Student: The target is bacterial L-ectoine synthase: MSVDRIAWSRVEDVPTIELKPGIEYSHRLITQEGQGSSFSFHITSIAAGFEHEARGDGEHESVLYCLHGGSTQTLPDGTVHEFRPGDAVYLPREHEYHHAVGPAGLVMAVSCTPSR

The starting antibody Fv, numbered sequentially along each chain, is: VH: EVQLVESGGGLVQPGGSLRLSCAASGFSFSIHSMNWVRQAPGKGLEWVGEIKAQVKSYTTHYAESVKGRFTISRDDSKNSLYLQMNSLKTEDTAVYYCARYIFVVDYFGGLEPGLDPWGQGTTVTVSS VL: DIVMTQTPLSLSVTPGQPASISCKSSQSLVNQFGLTFLNWVLQKPGQSPQRLIYEASNRSSGVPDRFSGSGSGTDFTLKISRVEAEDVGVYYCMQLLGPPTFGQGTKLEIK

Backbone model:
């Protein structure tokens, strides 16, 4: 049973989670466990030059917002999009794309629902 | 569900040719590199070759044992992978599998490099 | 070519007993990002191969926790804490750092 209240979280006050050391890091600011919210919000950093497939889990929809650096997203139909500071991306529950992180790395905000 | 289905296997004489197909469904075929792997009767697994996704310019690589005789191609509009086998030898007798290369990251901590899934295989027999 | 060497090539185990399979690579399987490109693959009798373990130690979805992988660099181990009848088959280590290559396979049987 959650208590609905205003909650504050600062990135410097949450631990750095090493999702993959040297590659991907997360600061989880708003979570189901921490705030009991219906959505989560975290800051993700990905190493410069890293390339991977991104894939939805069928359960969460997400918004990505680029804070620093950038990346290239190539969709299954071959369409190429640049993800630059100030850009937002909506990710439905089912998605796939090729992700190539640029030479300056990528720092982005990620929000998803339901919360993690 | 994610599925790969090979077809086109059969009996062929040495020196002959055969074309295998692999139909993909349940995932975004065009963004994944694809592989052929074979298994001779009673033997272990042997990698045959790969073809990269469009983002990597469809670059191909082959095992030395098949280089110059086998050609891998794909048609992303048909979600299909192909293996053209020419100048077949008796040592090419095997079950041929297609397999998807994955290198998936989710934004919550998953990273899964591997060949997954594998198809059910199609049998090629080269004998006189 | 990166050569993968497995030992033993055959293993006969009483149900409920542990099993251990060793895999050695001819060179390090760690890339520039520190990722280890070692998979374990299981081929059950009459079936196609299926991924069991990725990145040396992570179980694929649906793999029981009695399976564990360990090791780094060039030396890797797959352990089954308690072998069950459904675990019979051939186990392969496979590297993905370069063009994929496989160990010779280890046939696991129940005695």
């Amino acid at each position: 049973m959650s208590v609905d209240r205003i909650a504050w979280s600062r990135v410097e006050d949450v631990p750095t989670i090493e999702l993959k050391p040297g590659i991907e890091y997360s600061h989880r600011l708003i979570t189901q466990e921490g705030q009991g919210s219906s959505f989560s919000f975290h800051i993700t950093s990905i190493a410069a030059g890293f390339e991977h497939e991104a894939r939805g889990d069928g359960e969460h929809e997400s918004v990505l917002y680029c804070l620093h650096g950038g990346s290239t997203q190539t969709l299954p139909d071959g369409t190429v999009h640049e993800f630059r500071p100030g850009d937002a991306v909506y990710l439905p529950r089912e998605h796939e794309y090729h992700h190539a992180v640029g030479p300056a790395g990528l720092v982005m905000a990620v929000s998803c629902t339901p919360s993690r | 569900e994610v599925q790969l289905v090979e077809s086109g296997g059969g009996l062929v004489q040495p020196g002959g040719s055969l074309r295998l197909s692999c139909a993909a469904s349940g995932f975004s075929f065009s963004i994944h590199s694809m592989n052929w792997v074979r298994q001779a009767p009673g033997k272990g697994l042997e990698w045959v070759g790969e073809i990269k996704a469009q983002v990597k310019s469809y670059t191909t690589h082959y095992a030395e044992s098949v280089k110059g005789r086998f050609t891998i191609s794909r048609d992303d509009s048909k979600n299909s992978l192909y293996l053209q086998m020419n100048s077949l030898k008796t040592e090419d007798t095997a079950v041929y599998y297609c397999a998807r290369y994955i290198f998936v990251v989710d934004y919550f901590g998953g990273l899964e490099p591997g060949l997954d899934p594998w198809g059910q295989g199609t049998t090629v027999t080269v004998s006189s | 070519d990166i050569v993968m060497t497995q030992t033993p090539l055959s293993l006969s185990v009483t149900p409920g007993q542990p099993a251990s399979i060793s895999c050695k690579s001819s060179q390090s399987l760690v890339n520039q990002f520190g990722l280890t490109f070692l998979n374990w693959v299981l081929q059950k009798p009459g079936q196609s191969p299926q991924r069991l373990i990725y990145e040396a130690s992570n179980r694929s979805s649906g793999v029981p926790d009695r399976f564990s992988g360990s090791g780094s660099g060039t030396d890797f181990t797959l352990k089954i804490s308690r072998v069950e009848a459904e675990d019979v088959g051939v186990y392969y280590c496979m590297q993905l750092l370069g063009p994929p290559t496989f160990g010779q396979g280890t046939k696991l049987e129940i005695k």

Tutor: All structures and binding effects here, however plausible, are predicted rather than measured.

Student: What happens with heavy-chain F103I and Y107Q plus light-chain E55P?

Tutor: The variant ranks far lower than the start. In CDR-H3, heavy-chain F103 originally lies against target F50, E51 and H52, while heavy-chain Y107 nestles among target I46, L64, Y97 and M108. Light-chain E55 forms a salt bridge with target K20. The variant cannot be placed reliably, but removing two rings and a charge pair plausibly costs too much.

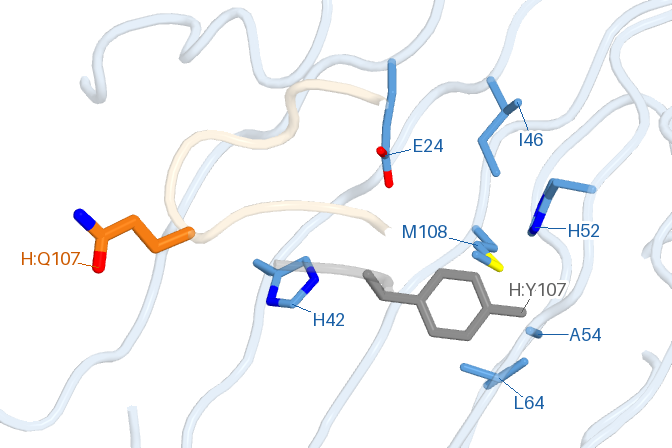
Heavy-chain Y107Q is overlaid on the earlier pose near target I46, L64 and M108, with the old side chain gray, the new orange and target residues blue. The close-ups each come from a single predicted structure, whose polar contacts are dashed; the text follows the consensus of the predictions, so the two can differ.

Student: And heavy-chain I102P, F103Y and V105K?

Tutor: The calculation strongly disfavors them and finds no dependable pose. Heavy-chain I102 only grazes the target, but F103 and V105 pair their backbones with target E53 and cover target F50 and H52. Proline might distort that pairing, or lysine might suit the aromatic surface poorly.

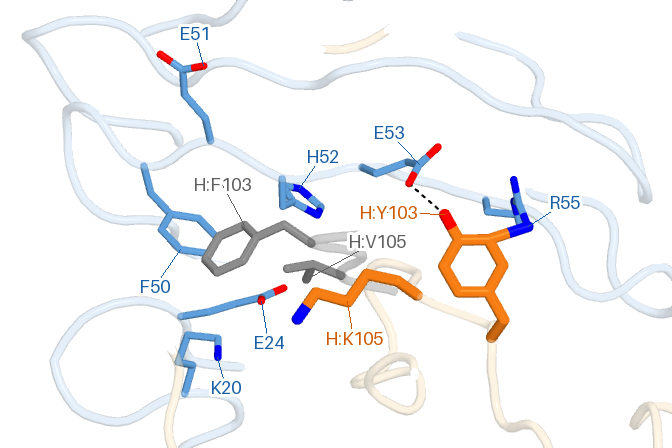
Heavy-chain V105K and F103Y appear with target F50, H52 and E53.

Student: What about heavy-chain V104E and Y107K?

Tutor: This pair comes out behind in the prediction. Heavy-chain E104 gains a salt bridge to target R55, but heavy-chain K107 abandons the tyrosine's hydrophobic pocket and merely brushes target R116. The vacated pocket probably outweighs the new bridge.

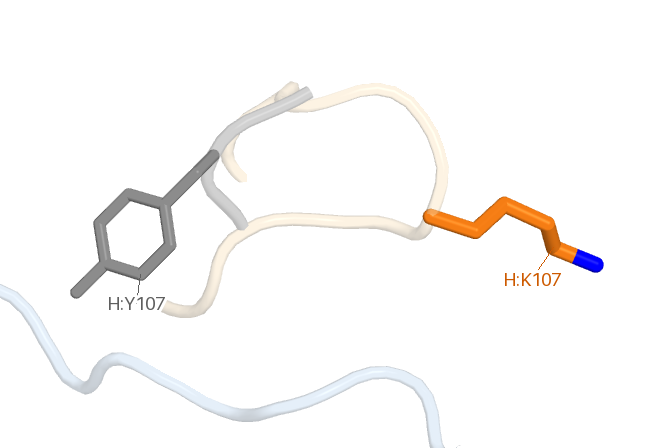
Heavy-chain Y107K is shown with the old binder laid onto the new pose.

Student: How do heavy-chain I31S and F108W fare?

Tutor: They are expected to give a much weaker binder. Heavy-chain I31 in CDR-H1 touches target E53, P76, E96 and Y97, and heavy-chain F108 fits against target H42, C112 and R116. Serine may be too small or tryptophan too large, though no trustworthy pose shows either.

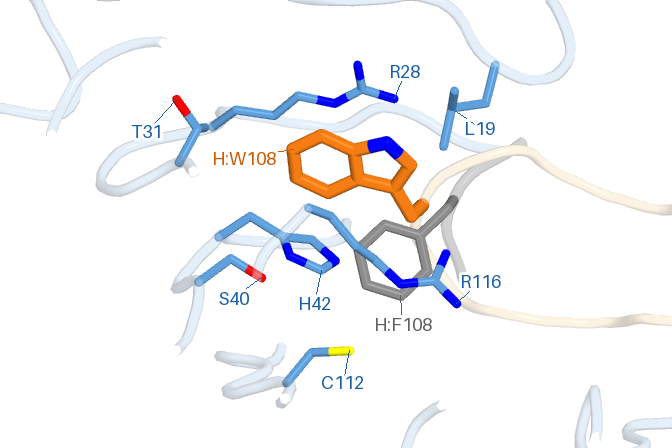
Heavy-chain F108W appears with target H42, C112 and R116.

Student: And heavy-chain K56D, F103V and V104I?

Tutor: They rank far lower, with the binding geometry uncertain. Heavy-chain K56 in CDR-H2 forms a salt bridge with target E51, which aspartate could repel. Valine also offers target F50 and H52 less surface than phenylalanine. The effect of isoleucine beside target R55 cannot be separated out.

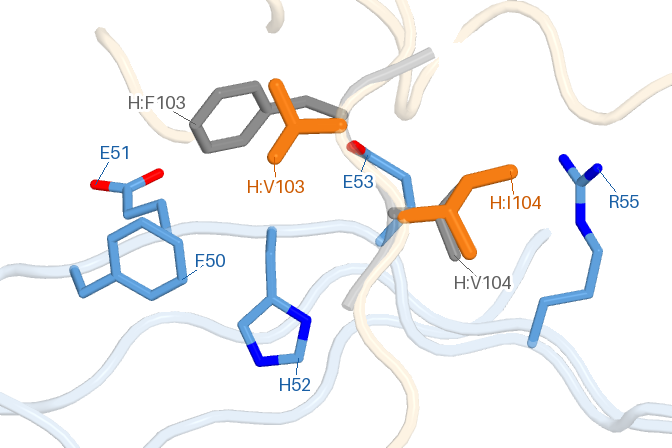
Heavy-chain F103V and V104I are drawn with target F50, H52 and R55.

Student: What do heavy-chain F27K and S30R do?

Tutor: They come out ahead in the prediction, and this variant becomes the working design. Heavy-chain R30 keeps serine's hydrogen bond to the target P76 backbone and adds packing along target P76, D77 and G78. Heavy-chain Q54 gains a hydrogen bond to the target G78 backbone, although heavy-chain S28 and I31 lose some contacts. Heavy-chain position 27 hardly meets the target either way, so the wider loop contact is a plausible, unisolated cause.

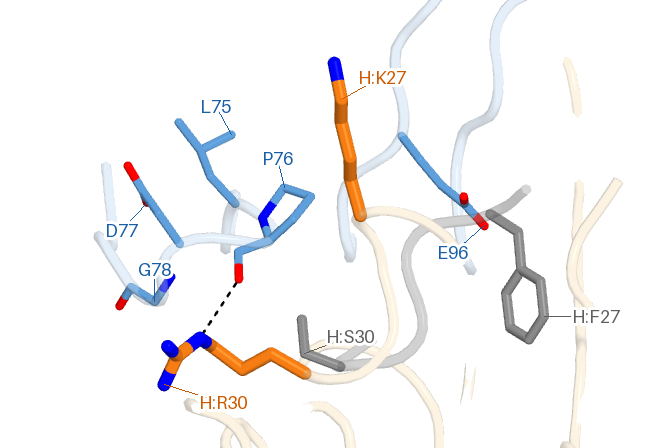
Heavy-chain S30R and F27K appear with target P76, D77, G78 and E96.

Student: What about heavy-chain K27F and P113F with light-chain S60A?

Tutor: The calculation favors this variant, and all three mutations enter the working design. With phenylalanine restored, heavy-chain S28 regains its packing against target P76 and its backbone hydrogen bond to target E96. Heavy-chain V104 also reaches target E53. The other two mutated sites make no lasting target contact, so any contribution is presumably indirect.

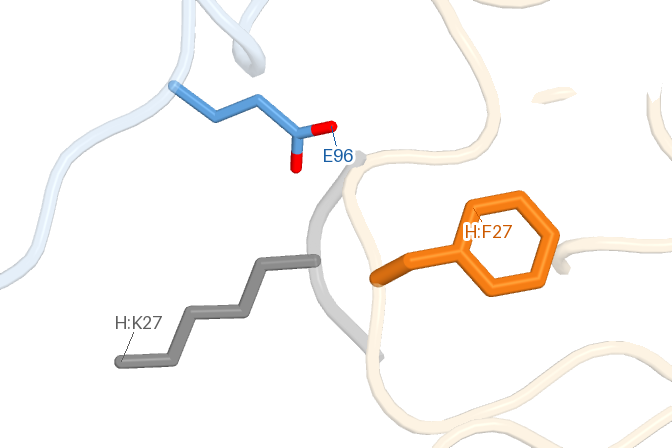
Heavy-chain K27F is shown near target E96, with the old binder laid onto the new pose.

Student: And heavy-chain Q54K, F103R and V104F?

Tutor: That variant ranks lower than the working design. Heavy-chain K54 loses glutamine's hold on target G78. The arginine keeps the backbone pairing with target E53, and the phenylalanine keeps valine's partners, but heavy-chain V105 slips off target F50. Either loss could matter.

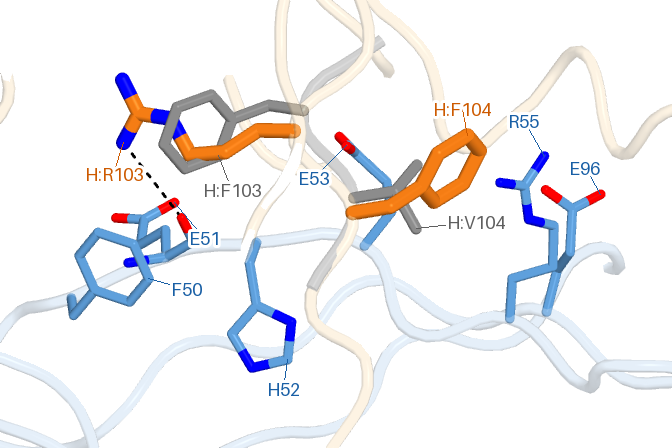
Heavy-chain F103R and V104F appear with target F50, E53 and R55.

Student: How about heavy-chain K56N and Y107F?

Tutor: The prediction is essentially level, so the working design stays. Asparagine gives up the salt bridge to target E51. Phenylalanine loses the hydrogen bonds to target Y97 and H99 but still fills the pocket, suggesting that the ring matters more than its hydroxyl.

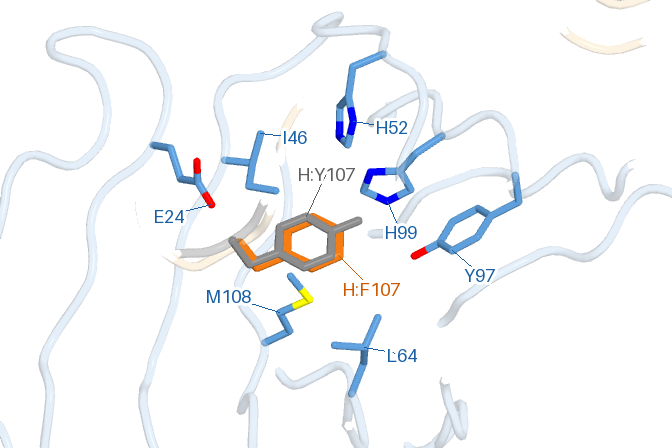
Heavy-chain Y107F is drawn among target I46, L64, Y97 and H99.

Student: What follows from heavy-chain R100I and F103Y?

Tutor: A much weaker binder is expected. Isoleucine removes a positive charge near target R55, and tyrosine keeps phenylalanine's contacts, so the local picture does not explain it. Elsewhere, despite some gains, heavy-chain F108 leaves target H42 and C112, and heavy-chain Q54 loses its hydrogen bond, which may contribute.

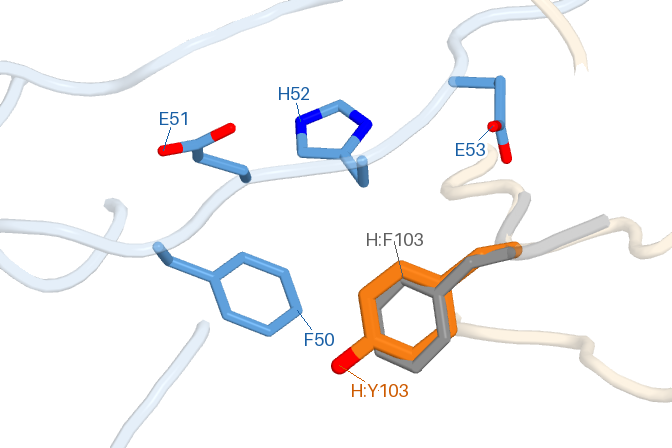
Heavy-chain F103Y appears with target F50, E51, H52 and E53.

Student: And heavy-chain R30S with K56H?

Tutor: They rank about the same and are not kept. Serine still bonds to the target P76 backbone, while histidine replaces the salt bridge to target E51 with a hydrogen bond. Contacts with target D77 and G78 disappear, so either they are dispensable here or histidine compensates.

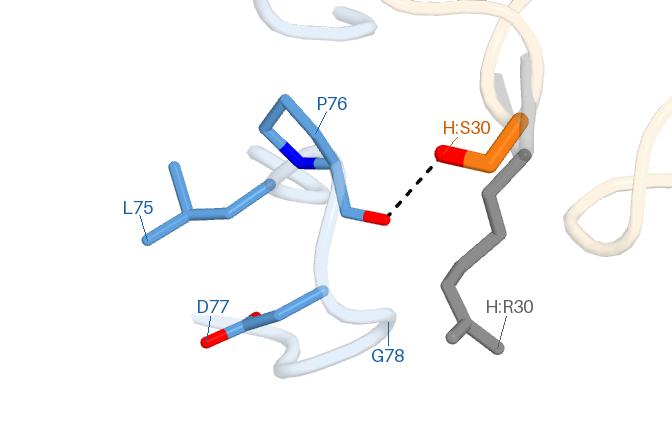
Heavy-chain R30S is shown beside target P76, D77 and G78.

Student: What about heavy-chain R30H and L111Y?

Tutor: These fall far behind in the prediction. Histidine touches target P76 and D77 but lacks the backbone hydrogen bond that both serine and arginine make. Tyrosine keeps leucine's contact with target K20 and adds a hydrogen bond. The missing bond to target P76 is a suspect, though tyrosine's bulk could also hurt.

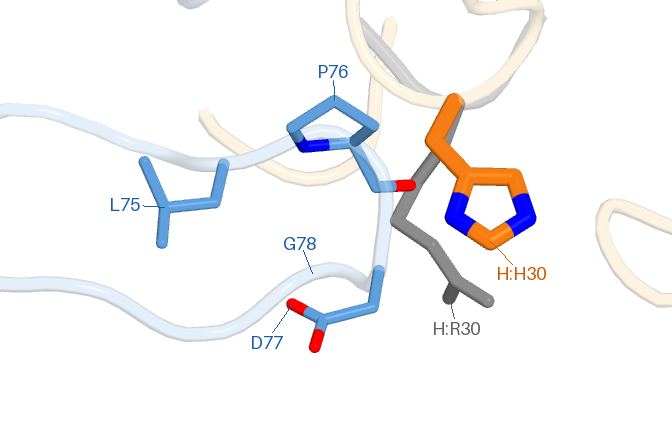
Heavy-chain R30H is shown beside target P76, D77 and G78.

Student: How do heavy-chain V104R and V105H do?

Tutor: The calculation has no real preference, and the working design stands. Histidine preserves valine's packing and backbone pairing, adding hydrogen bonds to target E24 and H52. Arginine puts a like charge beside target R55, perhaps offsetting those gains.

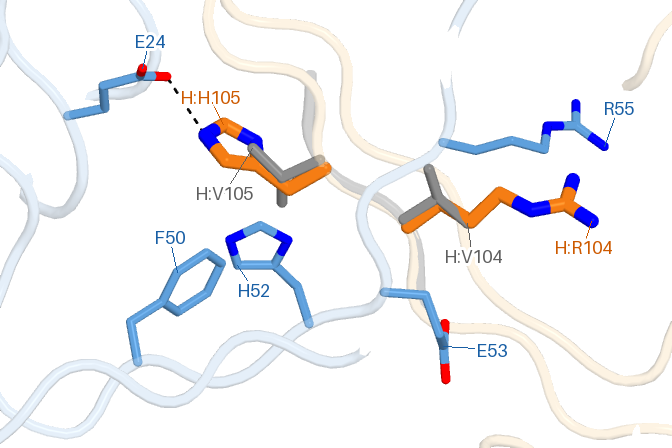
Heavy-chain V105H and V104R appear with target E24, H52 and R55.

Student: And heavy-chain R100S with Y107F?

Tutor: The ranking hardly moves, so neither is adopted. Phenylalanine again occupies the pocket without tyrosine's hydrogen bonds. Serine removes the like charge near target R55 to no evident benefit, suggesting that this repulsion is minor.

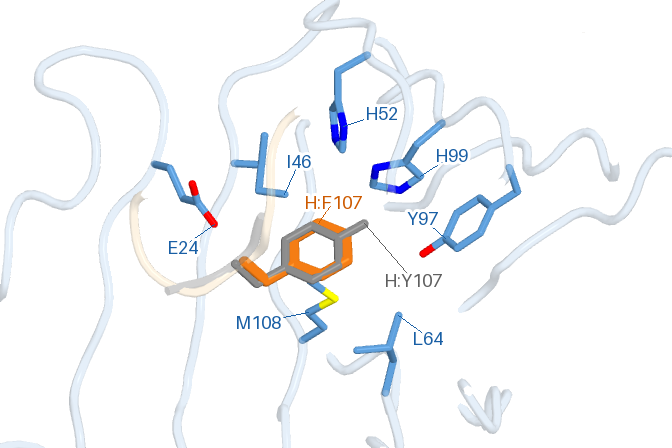
Heavy-chain Y107F is drawn among target I46, H52, L64 and M108.

Student: What happens with heavy-chain F103Y and F108K?

Tutor: The pair is disfavored by the calculation. Tyrosine retains the old contacts, but lysine leaves target H42, V110, C112 and R116, only skimming target L19. Heavy-chain Y107 also loses target I46, H52 and L64, so the new charge may unsettle its neighbor.

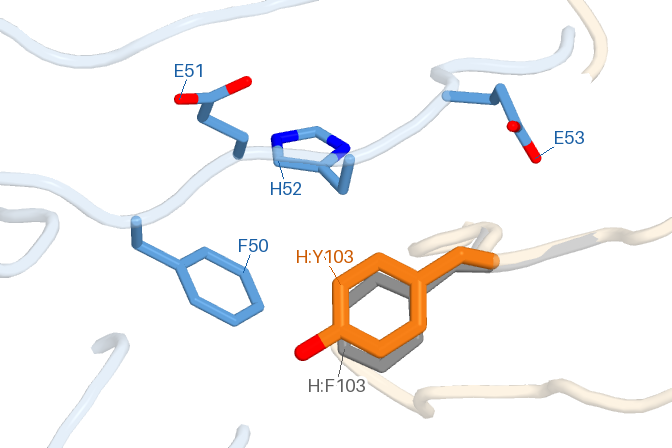
Heavy-chain F103Y is shown with target F50, E51, H52 and E53.

Student: And heavy-chain Q54K, I102L and F103K?

Tutor: This variant is expected to be a weaker binder. Heavy-chain K54 again lets go of target G78, and the leucine stays peripheral. Heavy-chain K103 keeps the backbone pairing but no longer rests on target H52, so a flexible chain may substitute poorly for the ring.

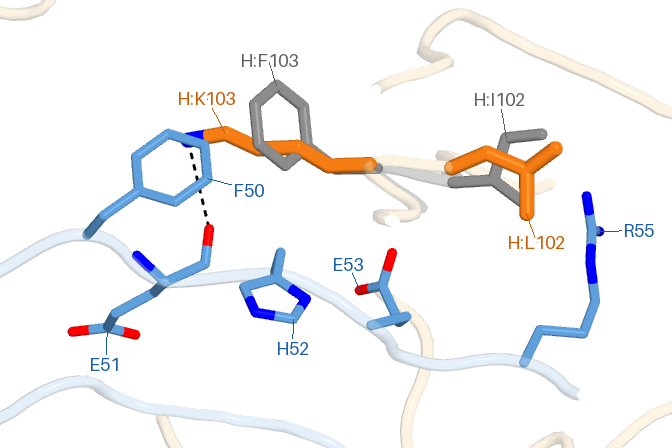
Heavy-chain F103K and I102L appear with target F50, H52, E53 and R55.

Student: What about heavy-chain H32R, V55Q and F108Y?

Tutor: They come out roughly even and are not carried forward. Arginine forms salt bridges with target E53 and E96, both already contacted by histidine. Glutamine adds target T74 to valine's contact with target H98. Tyrosine loses phenylalanine's snug fit against target H42, V110 and C112, so gains and losses may cancel.

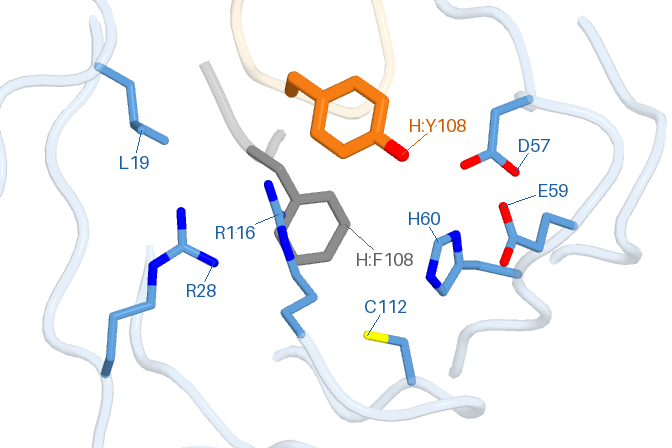
Heavy-chain F108Y is drawn with target L19, D57, E59 and R116.

Student: Which design is best overall?

Tutor: The working design, carrying heavy-chain S30R and P113F and light-chain S60A, ranks far higher than the start and has a confidently predicted interface: VH: EVQLVESGGGLVQPGGSLRLSCAASGFSFRIHSMNWVRQAPGKGLEWVGEIKAQVKSYTTHYAESVKGRFTISRDDSKNSLYLQMNSLKTEDTAVYYCARYIFVVDYFGGLEFGLDPWGQGTTVTVSS VL: DIVMTQTPLSLSVTPGQPASISCKSSQSLVNQFGLTFLNWVLQKPGQSPQRLIYEASNRASGVPDRFSGSGSGTDFTLKISRVEAEDVGVYYCMQLLGPPTFGQGTKLEIK

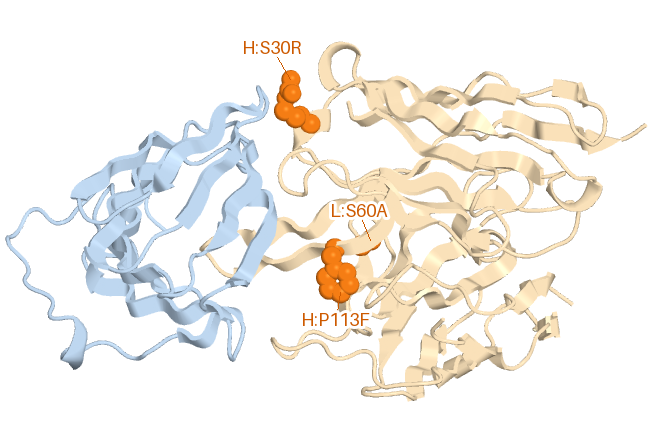
The whole final complex shows the target in pale blue and the binder in pale orange, with side chains that differ from the start as orange spheres.

Student: So what does this target want from a binder?

Tutor: The predictions favor a CDR-H3 that pairs its backbone with target E53 through heavy-chain positions 103 and 105, supported by aromatic packing. That means phenylalanine at heavy-chain 103 against target F50 and H52, tyrosine or phenylalanine at 107 in the hydrophobic pocket, and phenylalanine at 108 beside target H42 and C112. They also favor arginine or serine at heavy-chain 30 and glutamine at 54, available to hydrogen-bond to the target's loop backbone at P76 and G78. Heavy-chain 56 appears to accept lysine, asparagine or histidine.

They argue against replacing heavy-chain F103, putting lysine or glutamine at 107, lysine or tryptophan at 108, lysine at 54, or histidine at 30. Because every variant combines mutations, each of these preferences remains an inference.